The target is an ArsR family transcriptional regulator from the TACK group.

Target sequence: MGFLAQWMPVPLEEIIVDLLRRRGGVVKDRELLTMLKAMLGDVSQRELIKALLKLELHDVVRVSNIKKNLRSVTLVKQEGG

Starting nanobody, numbered sequentially along the chain: EVQLQASGGGLVQAGGSLRLSCAASRSTVRLYLMGWYRQAPGKQRELVASIIDERRIFYPDSVKGRFAISRDNAENTVYLQMNSLKPEDTAVYYCNTITEDLNIFWGQGTQVTVSS

This is the structural model for those sequences.
Amino acid sequence: MGFLAQWMPVPLEEIIVDLLRRRGGVVKDRELLTMLKAMLGDVSQRELIKALLKLELHDVVRVSNIKKNLRSVTLVKQEGG
Amino acid sequence: EVQLQASGGGLVQAGGSLRLSCAASRSTVRLYLMGWYRQAPGKQRELVASIIDERRIFYPDSVKGRFAISRDNAENTVYLQMNSLKPEDTAVYYCNTITEDLNIFWGQGTQVTVSS
Repeated sequence: MGFLAQWMPVPLEEIIVDLLRRRGGVVKDRELLTMLKAMLGDVSQRELIKALLKLELHDVVRVSNIKKNLRSVTLVKQEGG
Repeated sequence: EVQLQASGGGLVQAGGSLRLSCAASRSTVRLYLMGWYRQAPGKQRELVASIIDERRIFYPDSVKGRFAISRDNAENTVYLQMNSLKPEDTAVYYCNTITEDLNIFWGQGTQVTVSS
């Protein structure tokens, strides 16, 4: 049956974590948005912020303000957790 | 440096099918994502499909159910099966890749023309 009969969205949160892991655990939200747009097409800043807040709520990432409209997103280490 | 070669474009009648291929030239570079975009004259480039693996595949609503993306990792090649083609699918189709170290590369386009 293959892929033609099935279309499955992949949760944005899983992709964000994968990108963070591949970048050594720290990425700016602007860079994340650029990568997500290249991967998924039309991804908005609001969708990204919503996903980051959910990830932070579950202690998967930490979001720190660098300056207005620019944030640093850090993957929380799982080793001590 | 990754070089991408897209092929398989052409002229097809509405309702028809076409299969695009895009091969990466460097076998030692591990590829994270491969994808297809299209651009019609006077319009912005838009995502058509992207694939990380068999479980992480993305389509916009405009092609959902009609197009299928797949990849062959041994050949570093991505495919786009386009079914039930419509005149509005007429565009130049470009492939891209994101390498495992998250660098983005684009291929040259291949023209797809769907006649009514």

All structures and binding effects described here are computed, not measured.

## Variant 1

The nanobody receives Glu54→Leu and Phe58→Ile in CDR2 and Leu102→Trp in CDR3. The starting design, which is the first reference, has no reliable placement on the target, so the old residues have no known partners. Predicted binding is weaker. This more hydrophobic variant also lacks a dependable pose, leaving no contacts to explain the decline.

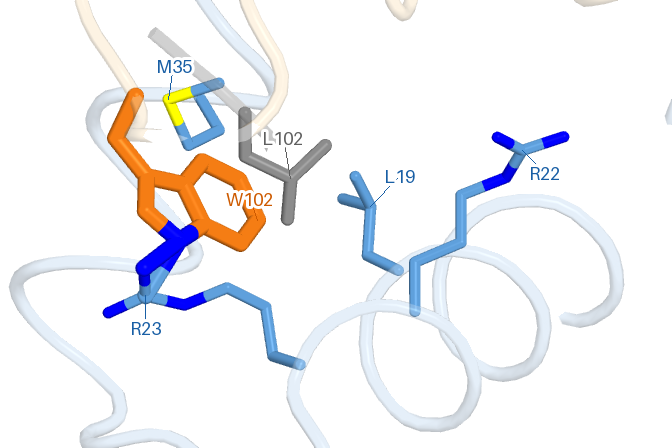
Leu102→Trp near target Leu19, Arg22, Arg23 and Met35, with the old side chain gray, the new one orange and target residues blue. In every panel, a dashed line is a polar contact in that particular model; the description keeps to bonds found in a majority of the models.

## Variant 2

Ile52→Val shortens one CDR2 side chain and Arg56→Ile removes the charge from another, neither having established contacts. The modelled interaction gets weaker. Docking stays uncertain, and the two effects cannot be separated.

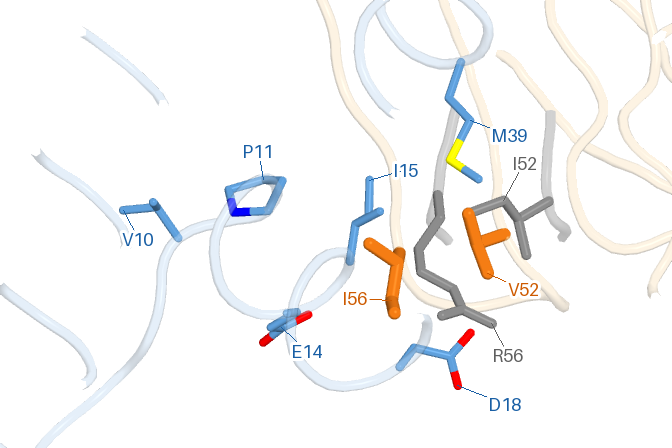
Arg56→Ile and Ile52→Val with target Val10, Glu14, Ile15, Asp18 and Met39.

## Variant 3

Tyr32→Arg in CDR1 joins Arg55→Glu and Ile57→Val in CDR2, again at positions without known partners. The result is weaker predicted binding. Trading an aromatic ring for a positive charge and reversing a charge elsewhere yields no credible complex to interpret.

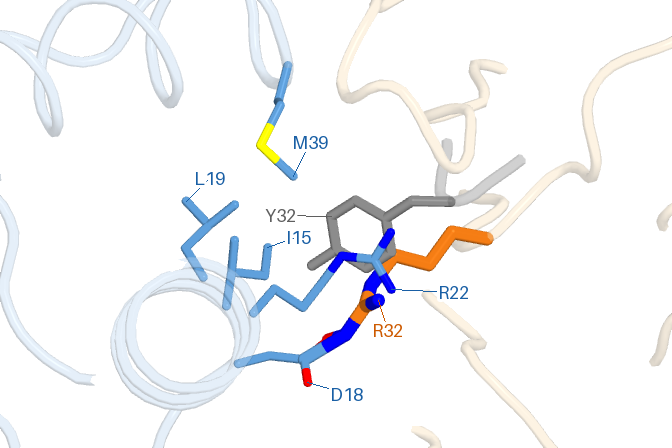
Tyr32→Arg beside target Ile15, Asp18, Leu19, Arg22 and Met39.

## Variant 4

Arg56→Met and Phe58→Ile in CDR2 come with Leu102→Asp in CDR3, and the old contacts are likewise unknown. These replacements, which make the nanobody more negative, weaken the modelled interaction. Its position remains unresolved, so no structural cause can be given.

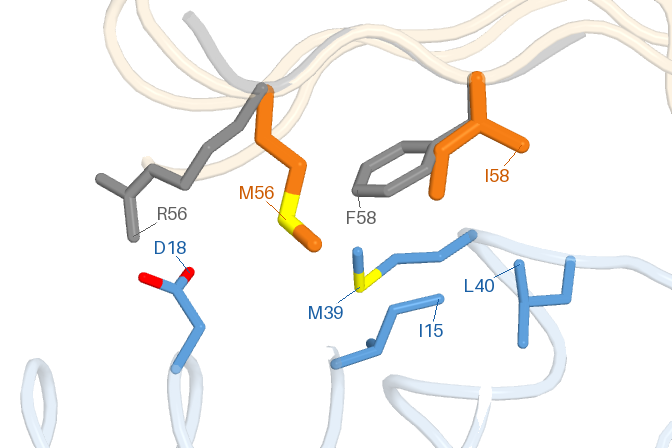
Phe58→Ile and Arg56→Met near target Ile15, Asp18, Met39 and Leu40, with the old binder overlaid on the new pose.

## Variant 5

Glu54→Asp keeps the charge but shortens a CDR2 side chain with no identified partner. Predicted binding is weaker than for the reference. With neither design securely placed, the reason is unclear.

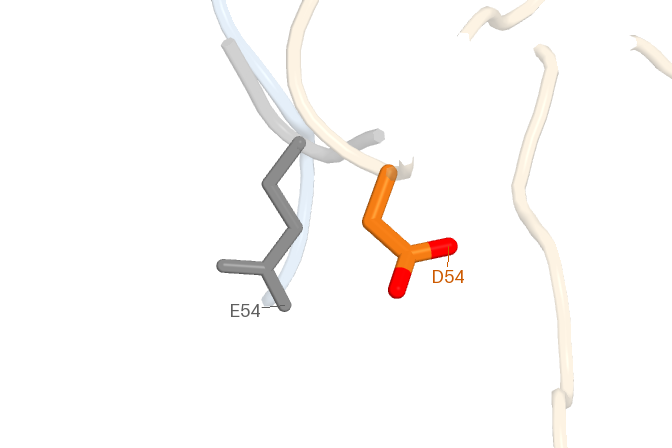
Glu54→Asp, with the old binder overlaid on the new pose and no target residue close enough to draw.

## Variant 6

In CDR3, where contacts are still undefined, Ile98→Leu moves a side-chain branch and Leu102→Ser substitutes a small polar group. The modelled interaction gets weaker. No trustworthy pose emerges to show why, and the starting design remains the reference.

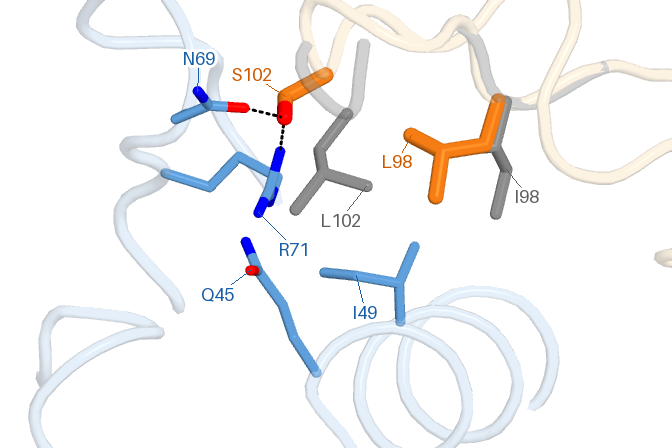
Leu102→Ser and Ile98→Leu near target Gln45, Ile49, Asn69 and Arg71, with the old binder overlaid on the new pose.

## Variant 7

Leu33→Tyr puts an aromatic ring and a hydroxyl at a CDR1 position with no known contacts. Predicted binding is much stronger, and this variant becomes the reference.

The nanobody now has a well-defined pose. Tyr33 rests against target Ala38 and Met39 and hydrogen-bonds to the Ala38 backbone. Tyrosine probably suits this helix end because it can both cover nonpolar side chains and pair with exposed backbone.

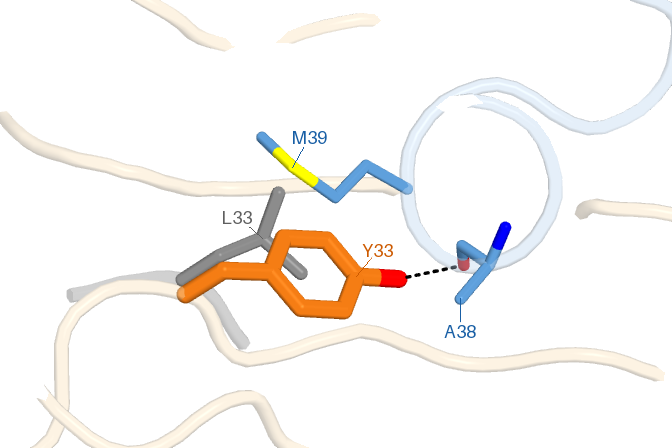
Leu33→Tyr beside target Ala38 and Met39.

## Variant 8

Tyr32→Phe removes the hydroxyl from a CDR1 residue that hydrogen-bonds to target Asp18 and lies against Asp18, Leu19, Arg22 and Met39. The modelled interaction gets weaker. Phe32 keeps the same neighbors but cannot form the hydrogen bond, which is the likely cost in this setting. Tyr32 stays.

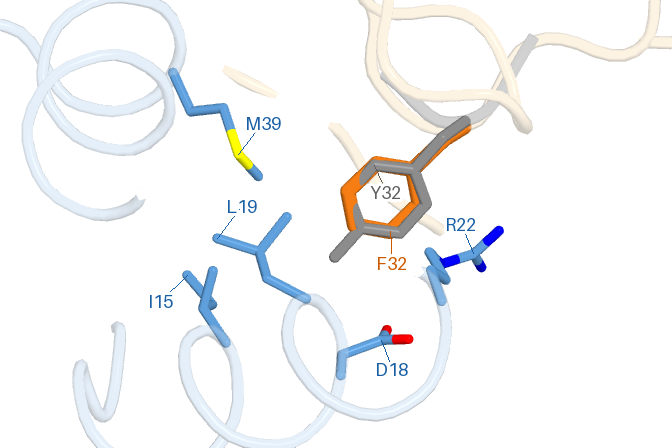
Tyr32→Phe among target Ile15, Asp18, Leu19, Arg22 and Met39.

## Variant 9

Tyr32→Phe is paired with Tyr33→Gly. In the reference, Tyr32 hydrogen-bonds to target Asp18, while Tyr33 covers target Ala38 and Met39 and bonds to the Ala38 backbone. Predicted binding is far weaker, and the pose is no longer reliable. Since Phe32 alone preserved a pose, this design probably depends on the Tyr33 side chain to hold its position.

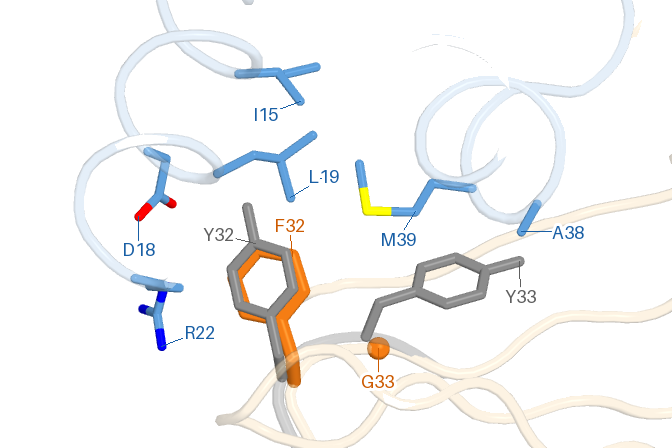
Tyr32→Phe and Tyr33→Gly with target Asp18, Leu19, Arg22, Ala38 and Met39.

## Variant 10

Tyr32→Phe, at the hydrogen bond to target Asp18, now comes with Leu102→Trp. Leu102 sits against target Leu19, Arg22, Arg23 and Met35, and its backbone hydrogen-bonds to Arg23. The modelled interaction gets much weaker.

The nanobody shifts. Trp102 reaches target Val27 and Glu31 but loses Arg22 and the backbone bond. Phe32 leaves target Asp18, and framework Tyr37 no longer rests on target Ala38. In this design, the larger ring seems to fit only by disturbing contacts elsewhere.

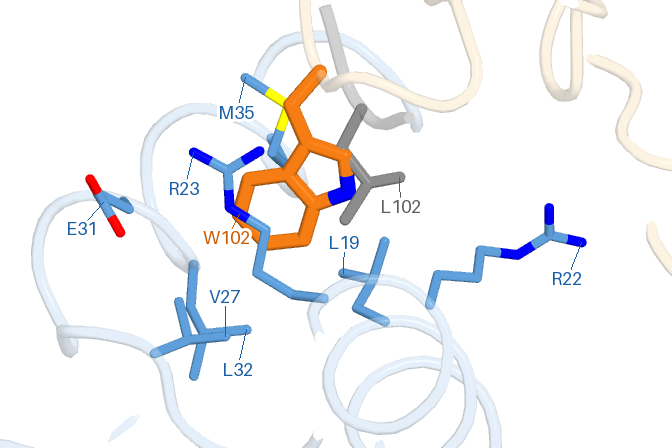
Leu102→Trp among target Leu19, Arg22, Arg23, Val27, Glu31, Leu32 and Met35.

## Variant 11

Ser50→Val and Arg56→Leu make CDR2 more hydrophobic. Ser50 hydrogen-bonds to the backbone of target Met39, while Arg56 touches target Val10 and forms a salt bridge with Asp18. Predicted binding is much weaker, with no dependable pose. Neither new side chain can make those polar interactions, a plausible cause, though their shares are unknown.

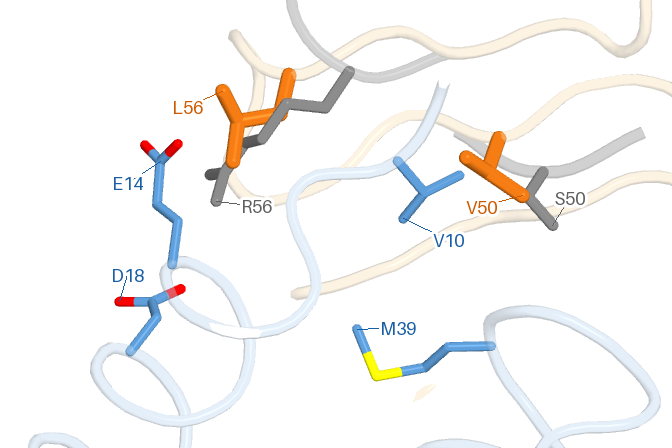
Arg56→Leu and Ser50→Val near target Val10, Glu14, Asp18 and Met39.

## Variant 12

Arg56→Lys retains the positive charge at the CDR2 position that meets target Val10 and Asp18. The modelled interaction gets far weaker. Lys56 keeps both the Val10 contact and the Asp18 salt bridge, so the contacts do not explain the drop. Arginine's broad, flat guanidinium group may offer a geometry that lysine cannot match.

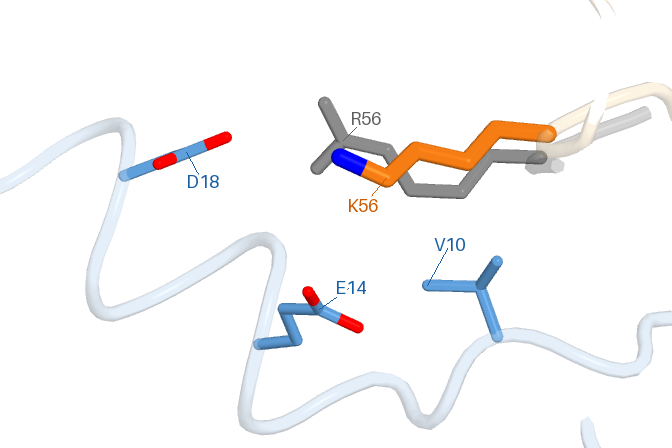
Arg56→Lys with target Val10, Glu14 and Asp18.

## Variant 13

Tyr33→Leu restores the original CDR1 residue opposite target Ala38 and Met39. Ile57→Thr alters a CDR2 residue with no persistent target contact. Much weaker predicted binding follows, and the pose becomes uncertain. The resemblance to the starting design points to the loss of Tyr33, although Thr57 may contribute. The reference is still variant 7.

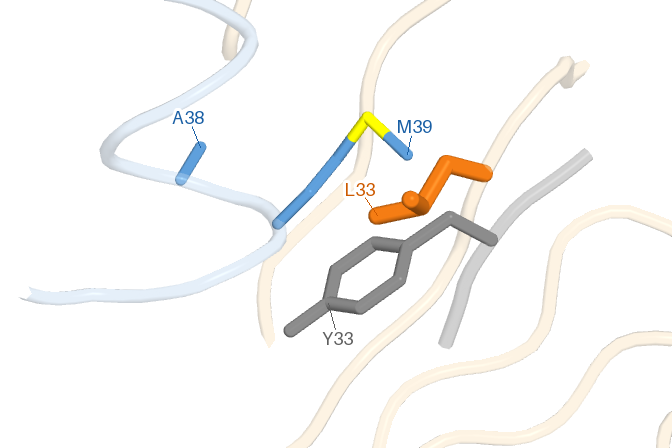
Tyr33→Leu next to target Ala38 and Met39.

## Variant 14

Phe58→Ile shrinks a CDR2 residue lying against target Pro9, Val10 and Leu40. Glu100→Asp shortens the CDR3 residue that forms a salt bridge with target Arg22. Predicted binding is stronger, and both replacements enter the reference.

Asp100 keeps the salt bridge, while Ile58 only grazes target Leu40, so added contact does not account for the gain. A shorter acid may hold the bridge with less flexibility, or reduced bulk may ease the fit, but neither replacement is tested alone.

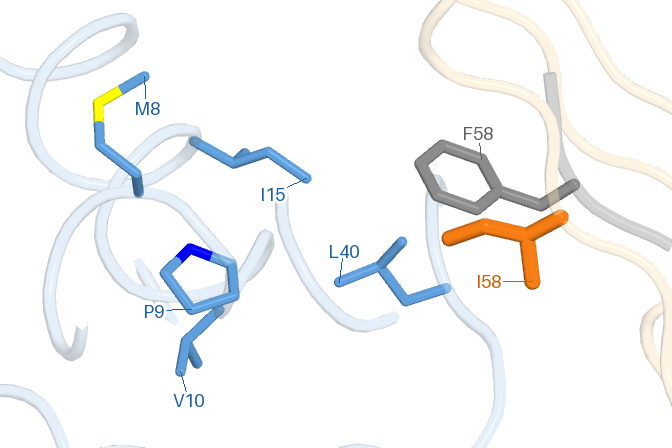
Phe58→Ile near target Met8, Pro9, Val10, Ile15 and Leu40.

## Variant 15

Tyr32→Phe, Tyr33→Gly and Leu102→Trp are made together. Tyr32 hydrogen-bonds to target Asp18, and Tyr33 touches target Met39 and bonds to the Ala38 backbone. Leu102 contacts target Leu19, Arg22, Arg23 and Met35, with a backbone bond to Arg23. The modelled interaction gets stronger, and all three replacements are carried forward.

Trp102 hydrogen-bonds to the backbone of target Leu19 and spreads across Leu19, Leu20, Arg23, Val27, Glu31, Leu32 and Met35. Phe32 keeps its neighbors without the hydrogen bond, and Gly33 just brushes target Met39. Nanobody Leu47 gains contact with target Gly41, and Asp100 nestles against target Arg22. Meanwhile, nanobody Asp101 loses a backbone bond to target Arg23, and Arg56 approaches the like-charged Arg22.

Variants 9 and 10 each held two of these replacements and fared far worse than their reference. Removing the side chain at 33 may let the nanobody settle so that the tryptophan fits, with its wide contact compensating for the lost tyrosine. Ile58 and Asp100 are also present now and could be part of the explanation.

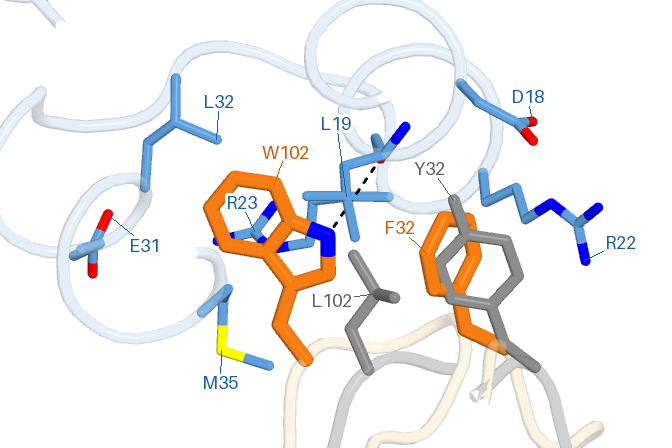
Leu102→Trp and Tyr32→Phe with target Asp18, Leu19, Arg22, Arg23, Glu31, Leu32 and Met35.

## Variant 16

Phe32→Tyr returns the hydroxyl to the ring facing target Asp18, Leu19, Arg22 and Met39. In CDR3, Asp101→Arg changes a residue that skims target Arg23, and Ile104→Arg one that covers target Thr34, Met35 and Ala38. Predicted binding is far weaker.

The nanobody moves to another surface. Tyr32 meets target Arg46, Ile49 and Lys50, and Arg104 forms a salt bridge with target Glu56. Arg101 makes a backbone hydrogen bond with target Asn65 and sits near the positive Lys68. The added arginines plausibly suit the original site poorly, since it combines nonpolar surface with arginines of its own.

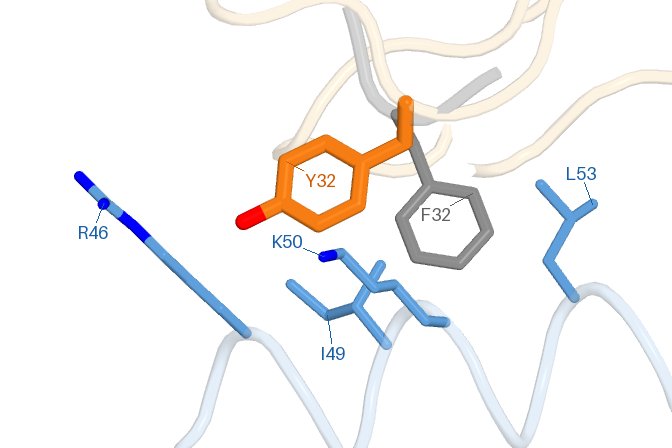
Phe32→Tyr near target Arg46, Ile49, Lys50 and Leu53, with the old binder overlaid on the new pose.

## Variant 17

Arg30→Val removes a CDR1 charge close to target Arg22, and Gly35→Phe adds a ring at a CDR1 position without lasting contacts. Ile98→Leu reshapes the CDR3 residue against target Met35 and Met39. The modelled interaction gets much weaker, and no reliable pose remains. Any relief of charge repulsion may be outweighed by crowding at 35 or altered packing at 98.

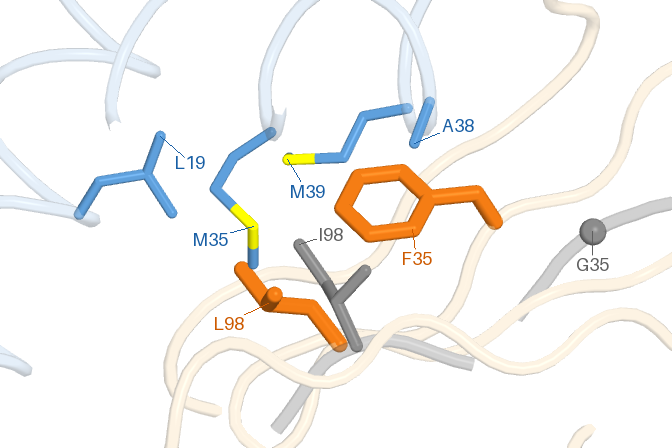
Ile98→Leu and Gly35→Phe with target Leu19, Met35, Ala38 and Met39.

## Variant 18

The replacements are Gly33→Ile, Asn96→Ile and Trp102→Met. Gly33 lightly touches target Met39, Asn96 hydrogen-bonds to the target Ala38 backbone, and Trp102 fills the patch around target Leu19 and Met35. Predicted binding is far weaker, and the nanobody's placement becomes doubtful. Added bulk at 33, a lost polar group at 96 and the missing indole at 102 could each contribute.

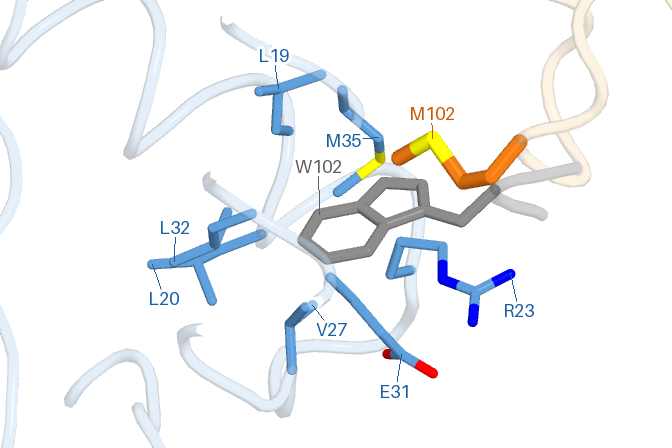
Trp102→Met among target Leu19, Leu20, Arg23, Val27, Glu31, Leu32 and Met35.

## Variant 19

Ile51→Leu and Ile58→Ala in CDR2 accompany Ile98→Tyr in CDR3. Ile51 grazes target Met39, Ile58 now leans on target Leu40, and Ile98 lies against target Met35 and Met39. Together the replacements make the modelled interaction much weaker, leaving no credible pose. Tyrosine may be too large beside the methionines and alanine too small to reach Leu40, but the effects cannot be separated.

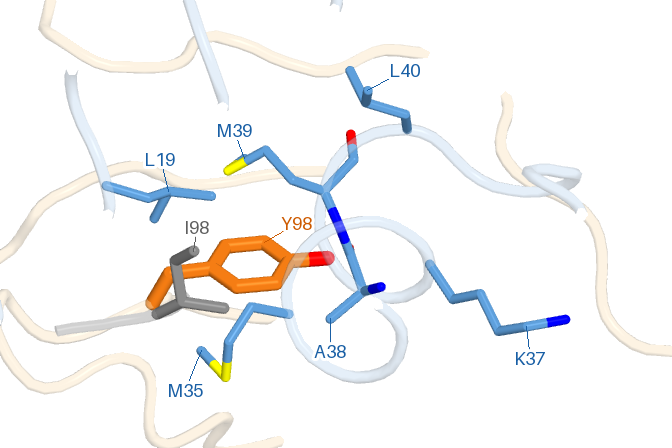
Ile98→Tyr near target Leu19, Met35, Ala38, Met39 and Leu40, with the variant overlaid on the earlier design's pose.

## The final design

Variant 15 is the best overall, with a well-defined modelled interface and far stronger predicted binding than the starting nanobody. It carries Tyr32→Phe, Leu33→Gly (by way of tyrosine), Phe58→Ile, Glu100→Asp and Leu102→Trp.

Final sequence: EVQLQASGGGLVQAGGSLRLSCAASRSTVRLFGMGWYRQAPGKQRELVASIIDERRIIYPDSVKGRFAISRDNAENTVYLQMNSLKPEDTAVYYCNTITDDWNIFWGQGTQVTVSS

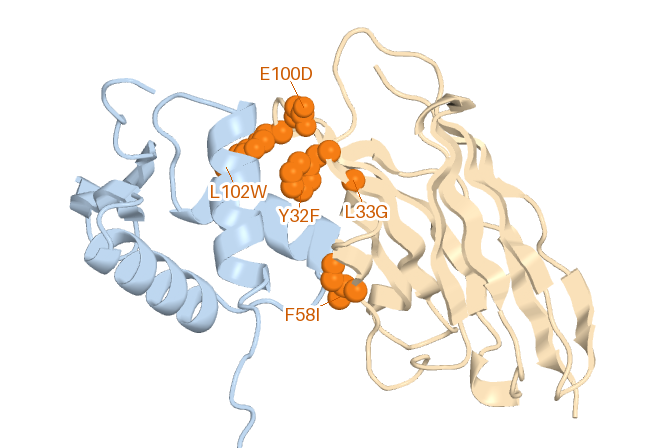
The final complex, with the target pale blue, the binder pale orange and side chains that differ from the start as orange spheres.

## What the predictions favor

The predictions favor nonpolar coverage of the target's helical surface around Leu19, Met35 and Met39. In the nanobody, this means an aromatic ring at 32, Trp102 reaching toward target Val27 and Leu32, and compact aliphatic side chains nearby. Ile98 and Ile104 meet target Met35, Ile52 meets Ile15 and Met39, and Leu47 and Ile58 meet Leu40.

Polar partners complete the modelled interface. Nanobody Tyr37 and Asn96 hydrogen-bond to the target Ala38 backbone, and Ser50 to that of Met39. Target Arg22 pairs with an acid at nanobody position 100, and target Asp18 with position 56, where arginine is strongly preferred to lysine.

Nanobody positions 32, 33 and 102 are best chosen together. Two tyrosines work with Leu102, whereas Phe32, Gly33 and Trp102 are favored only as a set, tested alongside Ile58 and Asp100. The predictions argue against installing only part of that set. More tentatively, because these replacements were tested in groups, they also argue against making positions 50 or 96 nonpolar, adding bulk at 35 or 98, and placing arginines at 101 and 104.